Nanobody variants against a ketosteroid isomerase-related protein

Target, a ketosteroid isomerase-related protein from Hyphomicrobiales (possibly one domain): MQARDTAEVIRRFNQALEEHNPAIFEDLVAPDCVMESIQPAPNGTRYEGYDVNLTFWQAMAADRVNLFEVEDIFVMGDRANIRWRFHFGDDGSVRGVSLIRVRDGRIVEALAYAKIPGQSAPLPK

Starting nanobody: DVQLVESGGGLVQAGGSLRLSCAASGFTLGDYFSYWGRQAPGKGREWVSGISRGDDNTYYASSVKGRFTISRDNAKNTLYLQMNNLKPEDTALYYCATVRLDYRALVIMDPYWGQGTQVTVSS

This is the structural model for those sequences.
Amino acid sequence: MQARDTAEVIRRFNQALEEHNPAIFEDLVAPDCVMESIQPAPNGTRYEGYDVNLTFWQAMAADRVNLFEVEDIFVMGDRANIRWRFHFGDDGSVRGVSLIRVRDGRIVEALAYAKIPGQSAPLPK
Amino acid sequence: DVQLVESGGGLVQAGGSLRLSCAASGFTLGDYFSYWGRQAPGKGREWVSGISRGDDNTYYASSVKGRFTISRDNAKNTLYLQMNNLKPEDTALYYCATVRLDYRALVIMDPYWGQGTQVTVSS
Repeated sequence: MQARDTAEVIRRFNQALEEHNPAIFEDLVAPDCVMESIQPAPNGTRYEGYDVNLTFWQAMAADRVNLFEVEDIFVMGDRANIRWRFHFGDDGSVRGVSLIRVRDGRIVEALAYAKIPGQSAPLPK
Repeated sequence: DVQLVESGGGLVQAGGSLRLSCAASGFTLGDYFSYWGRQAPGKGREWVSGISRGDDNTYYASSVKGRFTISRDNAKNTLYLQMNNLKPEDTALYYCATVRLDYRALVIMDPYWGQGTQVTVSS
């Protein structure tokens, strides 16, 4: 069943990041995978192909200073949304969502969106 | 100026060993995820081995695990690849590379790579 296969891919994706195990990504990234990052506006940066996407996810998984936290997962068919919080090595964090599409047990598309780091509400105090 | 310079390649018989070096200048190697890649003639690039920034955790492609060892000497700002039990299929141009991520933007920052050093393994 497509949704069950998608959920398994997402579980392994999150496992790679939470356990800091970049080897898991070798067979999770599709040859034609596309990722769109958060910046710059309006479209983010587009990374196409196996090599650059593998490099990105392996570097992210290997990093033990900045920590990925899953808040919620929603799977429908060959698509999934991962709501997350990313903890930086200082005391900062950002929350976001990644829109994932899966094909044949591999990620073919990953679109990242995040809450905009902005200034505090103007002088509300 | 940023530079990565590989050395230590050469011709070696199957079953032999080589140690590759990658000297970095213009930046601190230990602040980056560092890796070795290779490209055989007529083939795409292949990731071989990586080492995490800061804490020296090492990672290997399945084709080289158990035969190759990556390491980093922060005092010399140099990355190494010890290659043992070499096989003809290991013949390739070996290059080192570094990457840093901007975790707020989820982008690749400062991708640096060397020009490579040739490794040729004869049967």

The site combines a hydrophobic patch, including target F56, M60, W84 and F86, with polar neighbours such as D63 and R64. The binder's CDR3 covers the patch, while CDR1, CDR2 and the framework meet adjoining helices and loops. Numbering runs sequentially along each chain, without an antibody scheme.

Every structure and binding outcome here comes from prediction, not measurement. Each step edits the reference, the best design so far, and is compared with it.

Step 1. Problem: In CDR3, L101 rests on target F56, A59 and M60, while R104 touches target F88 and pairs with D90. Is L101→I with R104→G expected to keep, gain or lose binding? Solution: Likely to lose a great deal. No reliable complex emerges. Altered branching or the loss of arginine's contacts could be responsible.

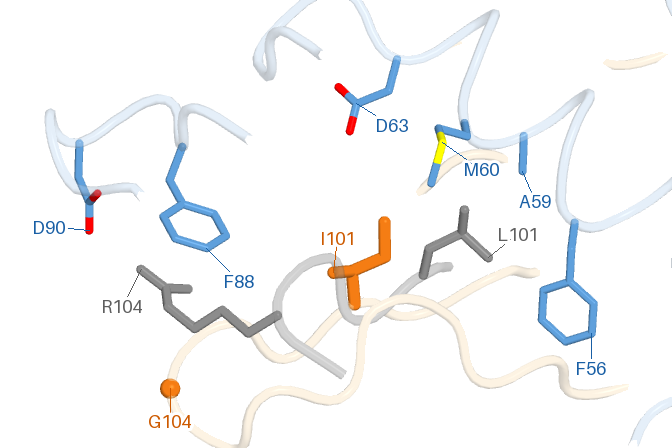
L101→I and R104→G near target F56, M60, F88 and D90, with old side chains gray, new ones orange and target residues blue. Each close-up shows one of several predicted models, with close polar atoms joined by dashes; the text counts only contacts that most of the models share.

Step 2. Problem: CDR3's I108 lies against target Y47 and F56, its backbone hydrogen-bonded to Y47. True or false: I108→T would boost affinity. Solution: False; predicted affinity falls. Threonine hydrogen-bonds to target S37 and Y47, but binder A105 loses its backbone bond to target I38. Polar contacts seem a poor exchange for hydrophobic bulk here.

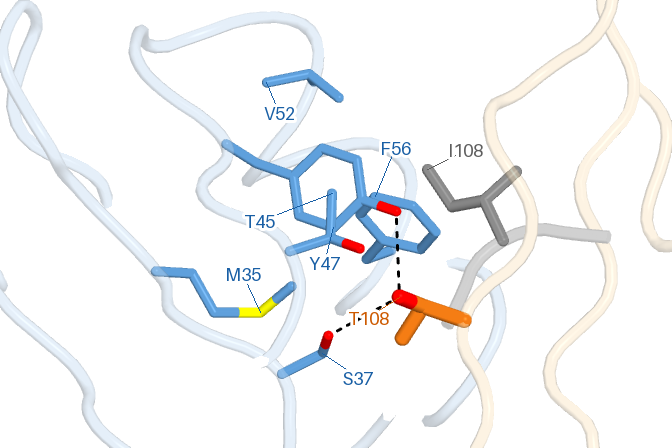
I108→T beside target S37, Y47 and F56.

Step 3. Problem: CDR3's L106 nestles against target I38, F56 and W84. Quick check on L106→I: gain, loss or wash? Solution: A predicted loss, with no dependable binding geometry. Branching nearer the backbone probably fits this hydrophobic pocket less well.

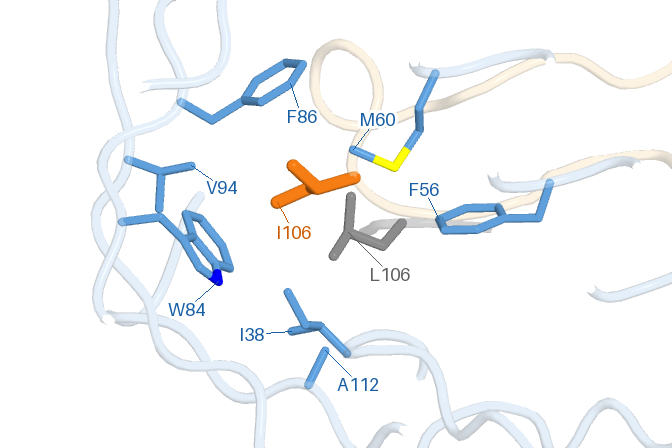
L106→I among target I38, F56 and W84.

Step 4. Problem: CDR3's V107 only grazes target S37, Q39, T45, Y47 and F56. Would V107→T help or hurt? Solution: Help, by prediction, and this becomes the reference. Threonine's contact stays light, but binder Y103 gains a hydrogen bond to target D63, and binder L106 reaches target S37. A similarly sized polar residue may suit these largely polar surroundings.

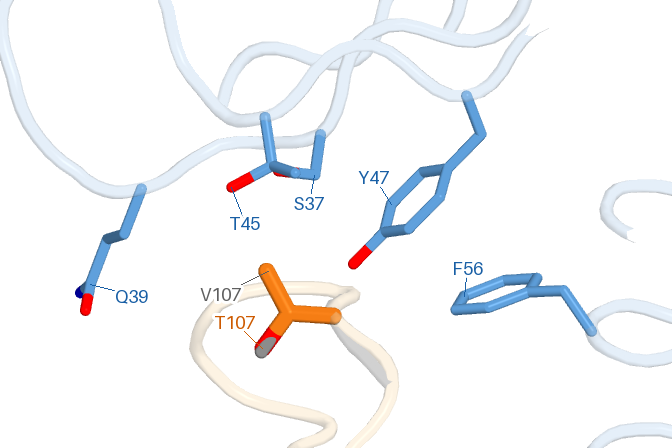
V107→T near target S37, Q39 and T45.

Step 5. Problem: CDR3's A105 touches target Q39 and pairs backbone to backbone with I38 and Q39. Should we expect A105→L to keep, gain or lose binding? Solution: Likely to lose it heavily. The binder cannot be placed with confidence, perhaps because the larger side chain hinders backbone pairing.

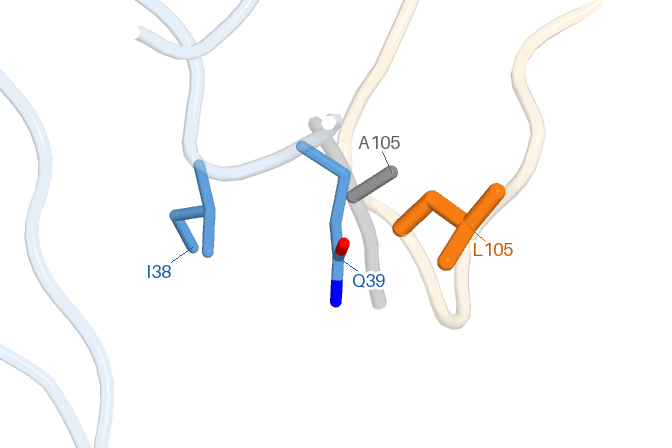
A105→L beside target I38 and Q39.

Step 6. Problem: CDR1's F33 leans on target helix residues Q58, A59 and A62. True or false: F33→Y would raise affinity. Solution: True, computed affinity rises, and the edit is carried forward. Tyrosine stays on A59 and A62, while binder W47 trades a hydrogen bond to target Q58 for contact with E26. These contacts do not clearly explain the gain.

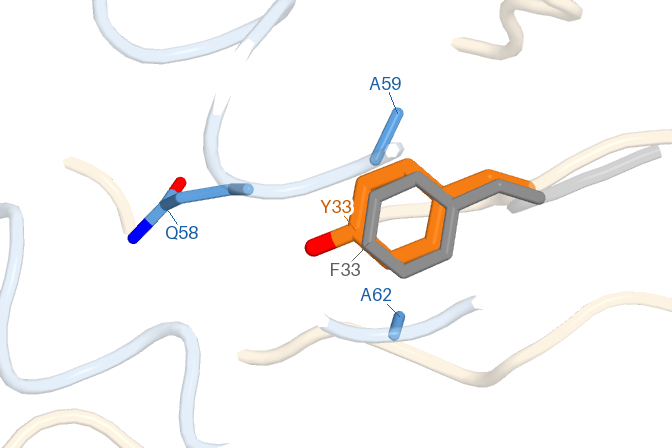
F33→Y against target Q58, A59 and A62.

Step 7. Problem: Binder Y33 now covers target A59 and A62. Is Y33→R a gain, loss or wash? Solution: A large predicted loss, leaving no trustworthy pose. The alanines probably favor an aromatic ring over a flexible, charged chain.

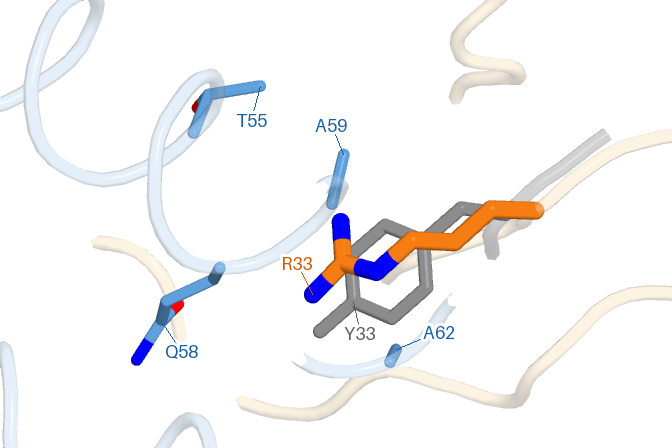
Y33→R near target T55, Q58, A59 and A62.

Step 8. Problem: CDR3's V99 touches target T55, and binder A105 pairs with the backbone of target I38 and Q39. Would V99→T with A105→Q help or hurt? Solution: Hurt, in the model. T99 and Q105 still touch T55 and Q39 respectively, but the backbone bonds vanish. That is a plausible cause, though neither edit is tested alone.

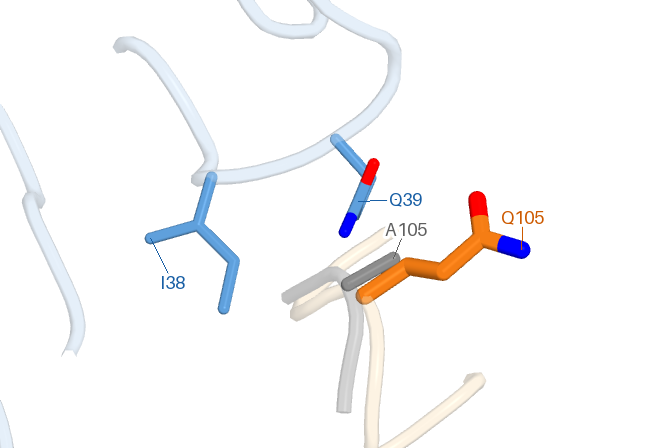
A105→Q beside target I38 and Q39.

Step 9. Problem: CDR2's S52 scarcely reaches target A62. Is S52→T expected to keep, gain or lose binding? Solution: Likely to lose binding. Threonine settles onto A62, while binder Y59 leaves it and binder N57 leaves target R64. Despite new polar contacts elsewhere, the added methyl may unsettle its CDR2 neighbours.

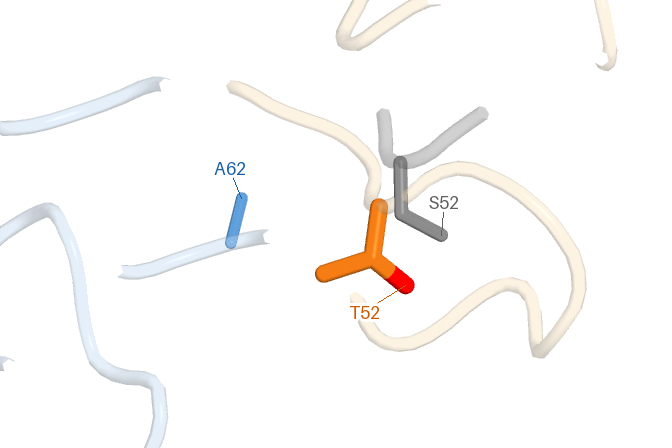
S52→T next to target A62.

Step 10. Problem: Binder R104 lies on target F88. True or false: R104→D would boost affinity. Solution: False; predicted affinity drops sharply. Aspartate merely brushes target I38, Q39 and F88. It is probably too short to cover the ring, and nearby target D91 may repel it.

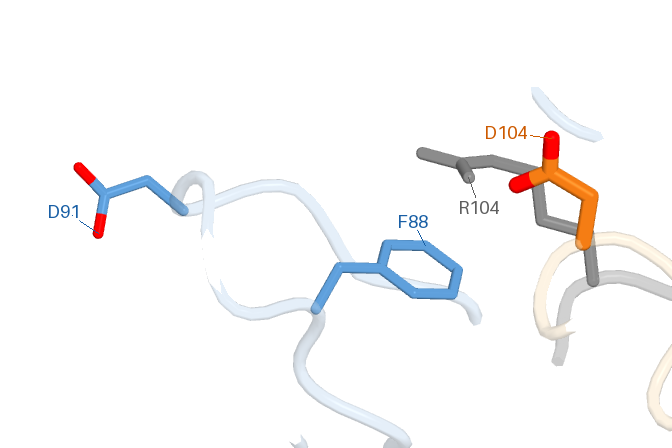
R104→D near target F88 and D91.

Step 11. Problem: CDR3's Y103 contacts target M60, D63, N66, F86 and F88, hydrogen-bonding to D63, while binder A105 pairs with target I38 and Q39. Quick check on Y103→F with A105→L: gain, loss or wash? Solution: A computed loss. F103 gives up the hydrogen bond and F88, and L105 touches Q39 without backbone pairing. Step 5 makes leucine the likelier cause.

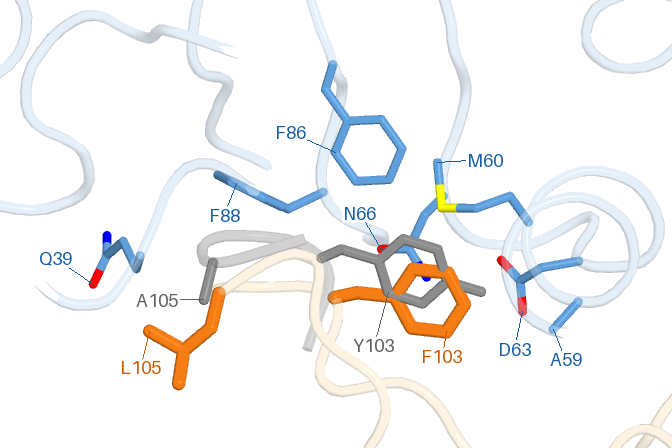
Y103→F and A105→L with target Q39, M60, D63, F86 and F88.

Step 12. Problem: Binder I108 sits against target Y47 and F56, with a backbone hydrogen bond to Y47. Would I108→P help or hurt? Solution: It is predicted to hurt badly. Proline touches both rings but loses that bond, probably because it lacks a backbone NH. Binder A105 also loses its bond to target I38.

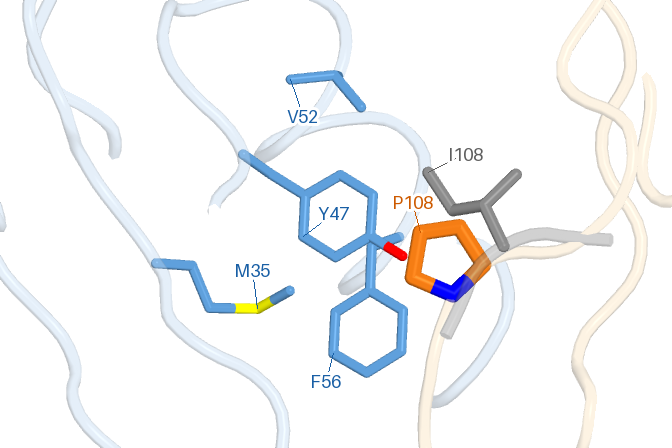
I108→P beside target Y47 and F56.

Step 13. Problem: Binder Y103 contacts target M60, D63, N66, F86 and F88, and binder L106 meets target S37, I38 and F56. Is Y103→F with L106→F expected to keep, gain or lose binding? Solution: Likely to gain, and both edits enter the reference. F103 keeps its neighbours without the D63 hydrogen bond, while F106 adds target M60, W84, F86 and A112. Better pocket filling is a plausible reason, though neither edit is isolated.

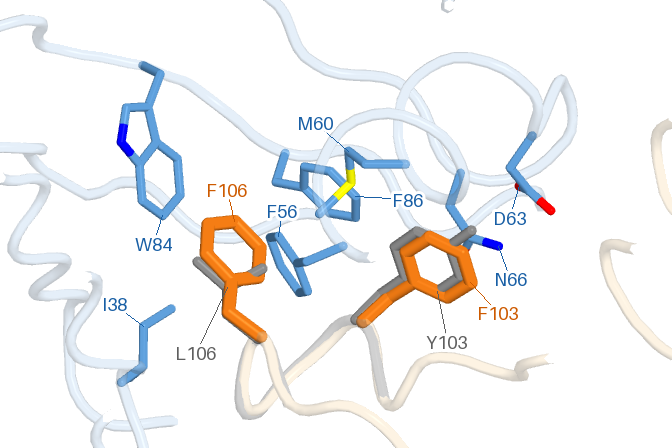
Y103→F and L106→F among target I38, F56, M60, W84 and F86.

Step 14. Problem: Binder Y33 covers target Q58, A59 and A62, while CDR2's Y59 touches target P22 and A62 and hydrogen-bonds to R64. True or false: Y33→H with Y59→T would raise affinity. Solution: False; modelled affinity falls steeply. H33 retains A59 and A62, and T59 only P22. Smaller side chains probably cover this surface less well, but each edit's share is unknown.

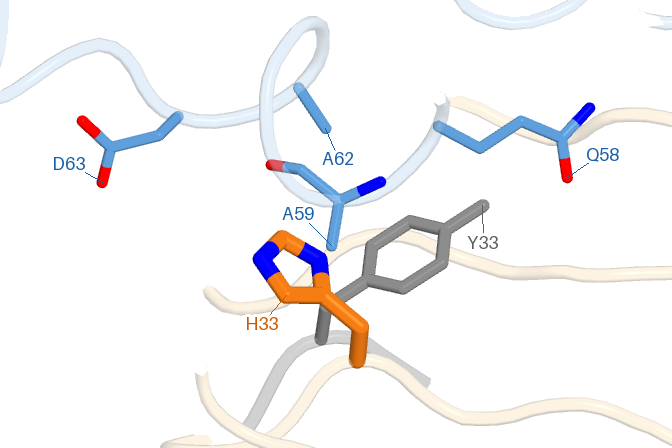
Y33→H near target Q58, A59 and A62.

Step 15. Problem: Binder Y59 meets target P22, A62 and R64, and binder I108 meets target Y47 and F56. Is Y59→M with I108→V a gain, loss or wash? Solution: A large predicted loss. M59 keeps P22 and A62 but drops the R64 hydrogen bond, while V108 preserves isoleucine's contacts. The missing bond, reduced bulk or both may be responsible.

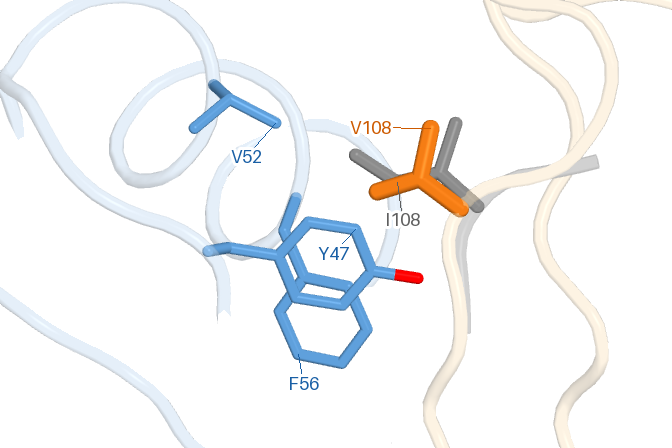
I108→V beside target Y47, V52 and F56.

The best design comes from step 13. It carries F33→Y, Y103→F, L106→F and V107→T, has a confidently modelled interface, and is predicted to bind far better than the start.

Its sequence: DVQLVESGGGLVQAGGSLRLSCAASGFTLGDYYSYWGRQAPGKGREWVSGISRGDDNTYYASSVKGRFTISRDNAKNTLYLQMNNLKPEDTALYYCATVRLDFRAFTIMDPYWGQGTQVTVSS

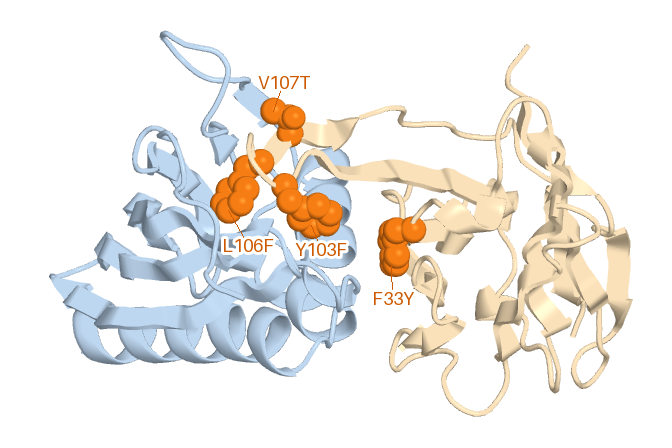
The whole final complex, with the target pale blue, the binder pale orange and side chains that differ from the start as orange spheres.

The predictions favor a CDR3 that fills the target's hydrophobic patch, with L101, F103, F106 and I108. They also favor backbone hydrogen bonds: small A105 pairs with target I38 and Q39, and I108 bonds to target Y47. Binder position 107 suits a small polar threonine, and 104 a long, positive arginine that covers target F88 and pairs with D91. Outside CDR3, the favored binder has tyrosines at 33 and 59 around target A62, with a small serine at 52.

In the binder, the predictions argue against arginine at 33, extra bulk at 52 or 105, aspartate at 104, isoleucine at 106, and threonine or proline at 108. Evidence for positions 59, 99, 101 and 103, and for phenylalanine at 106, is less direct because it comes only from paired edits.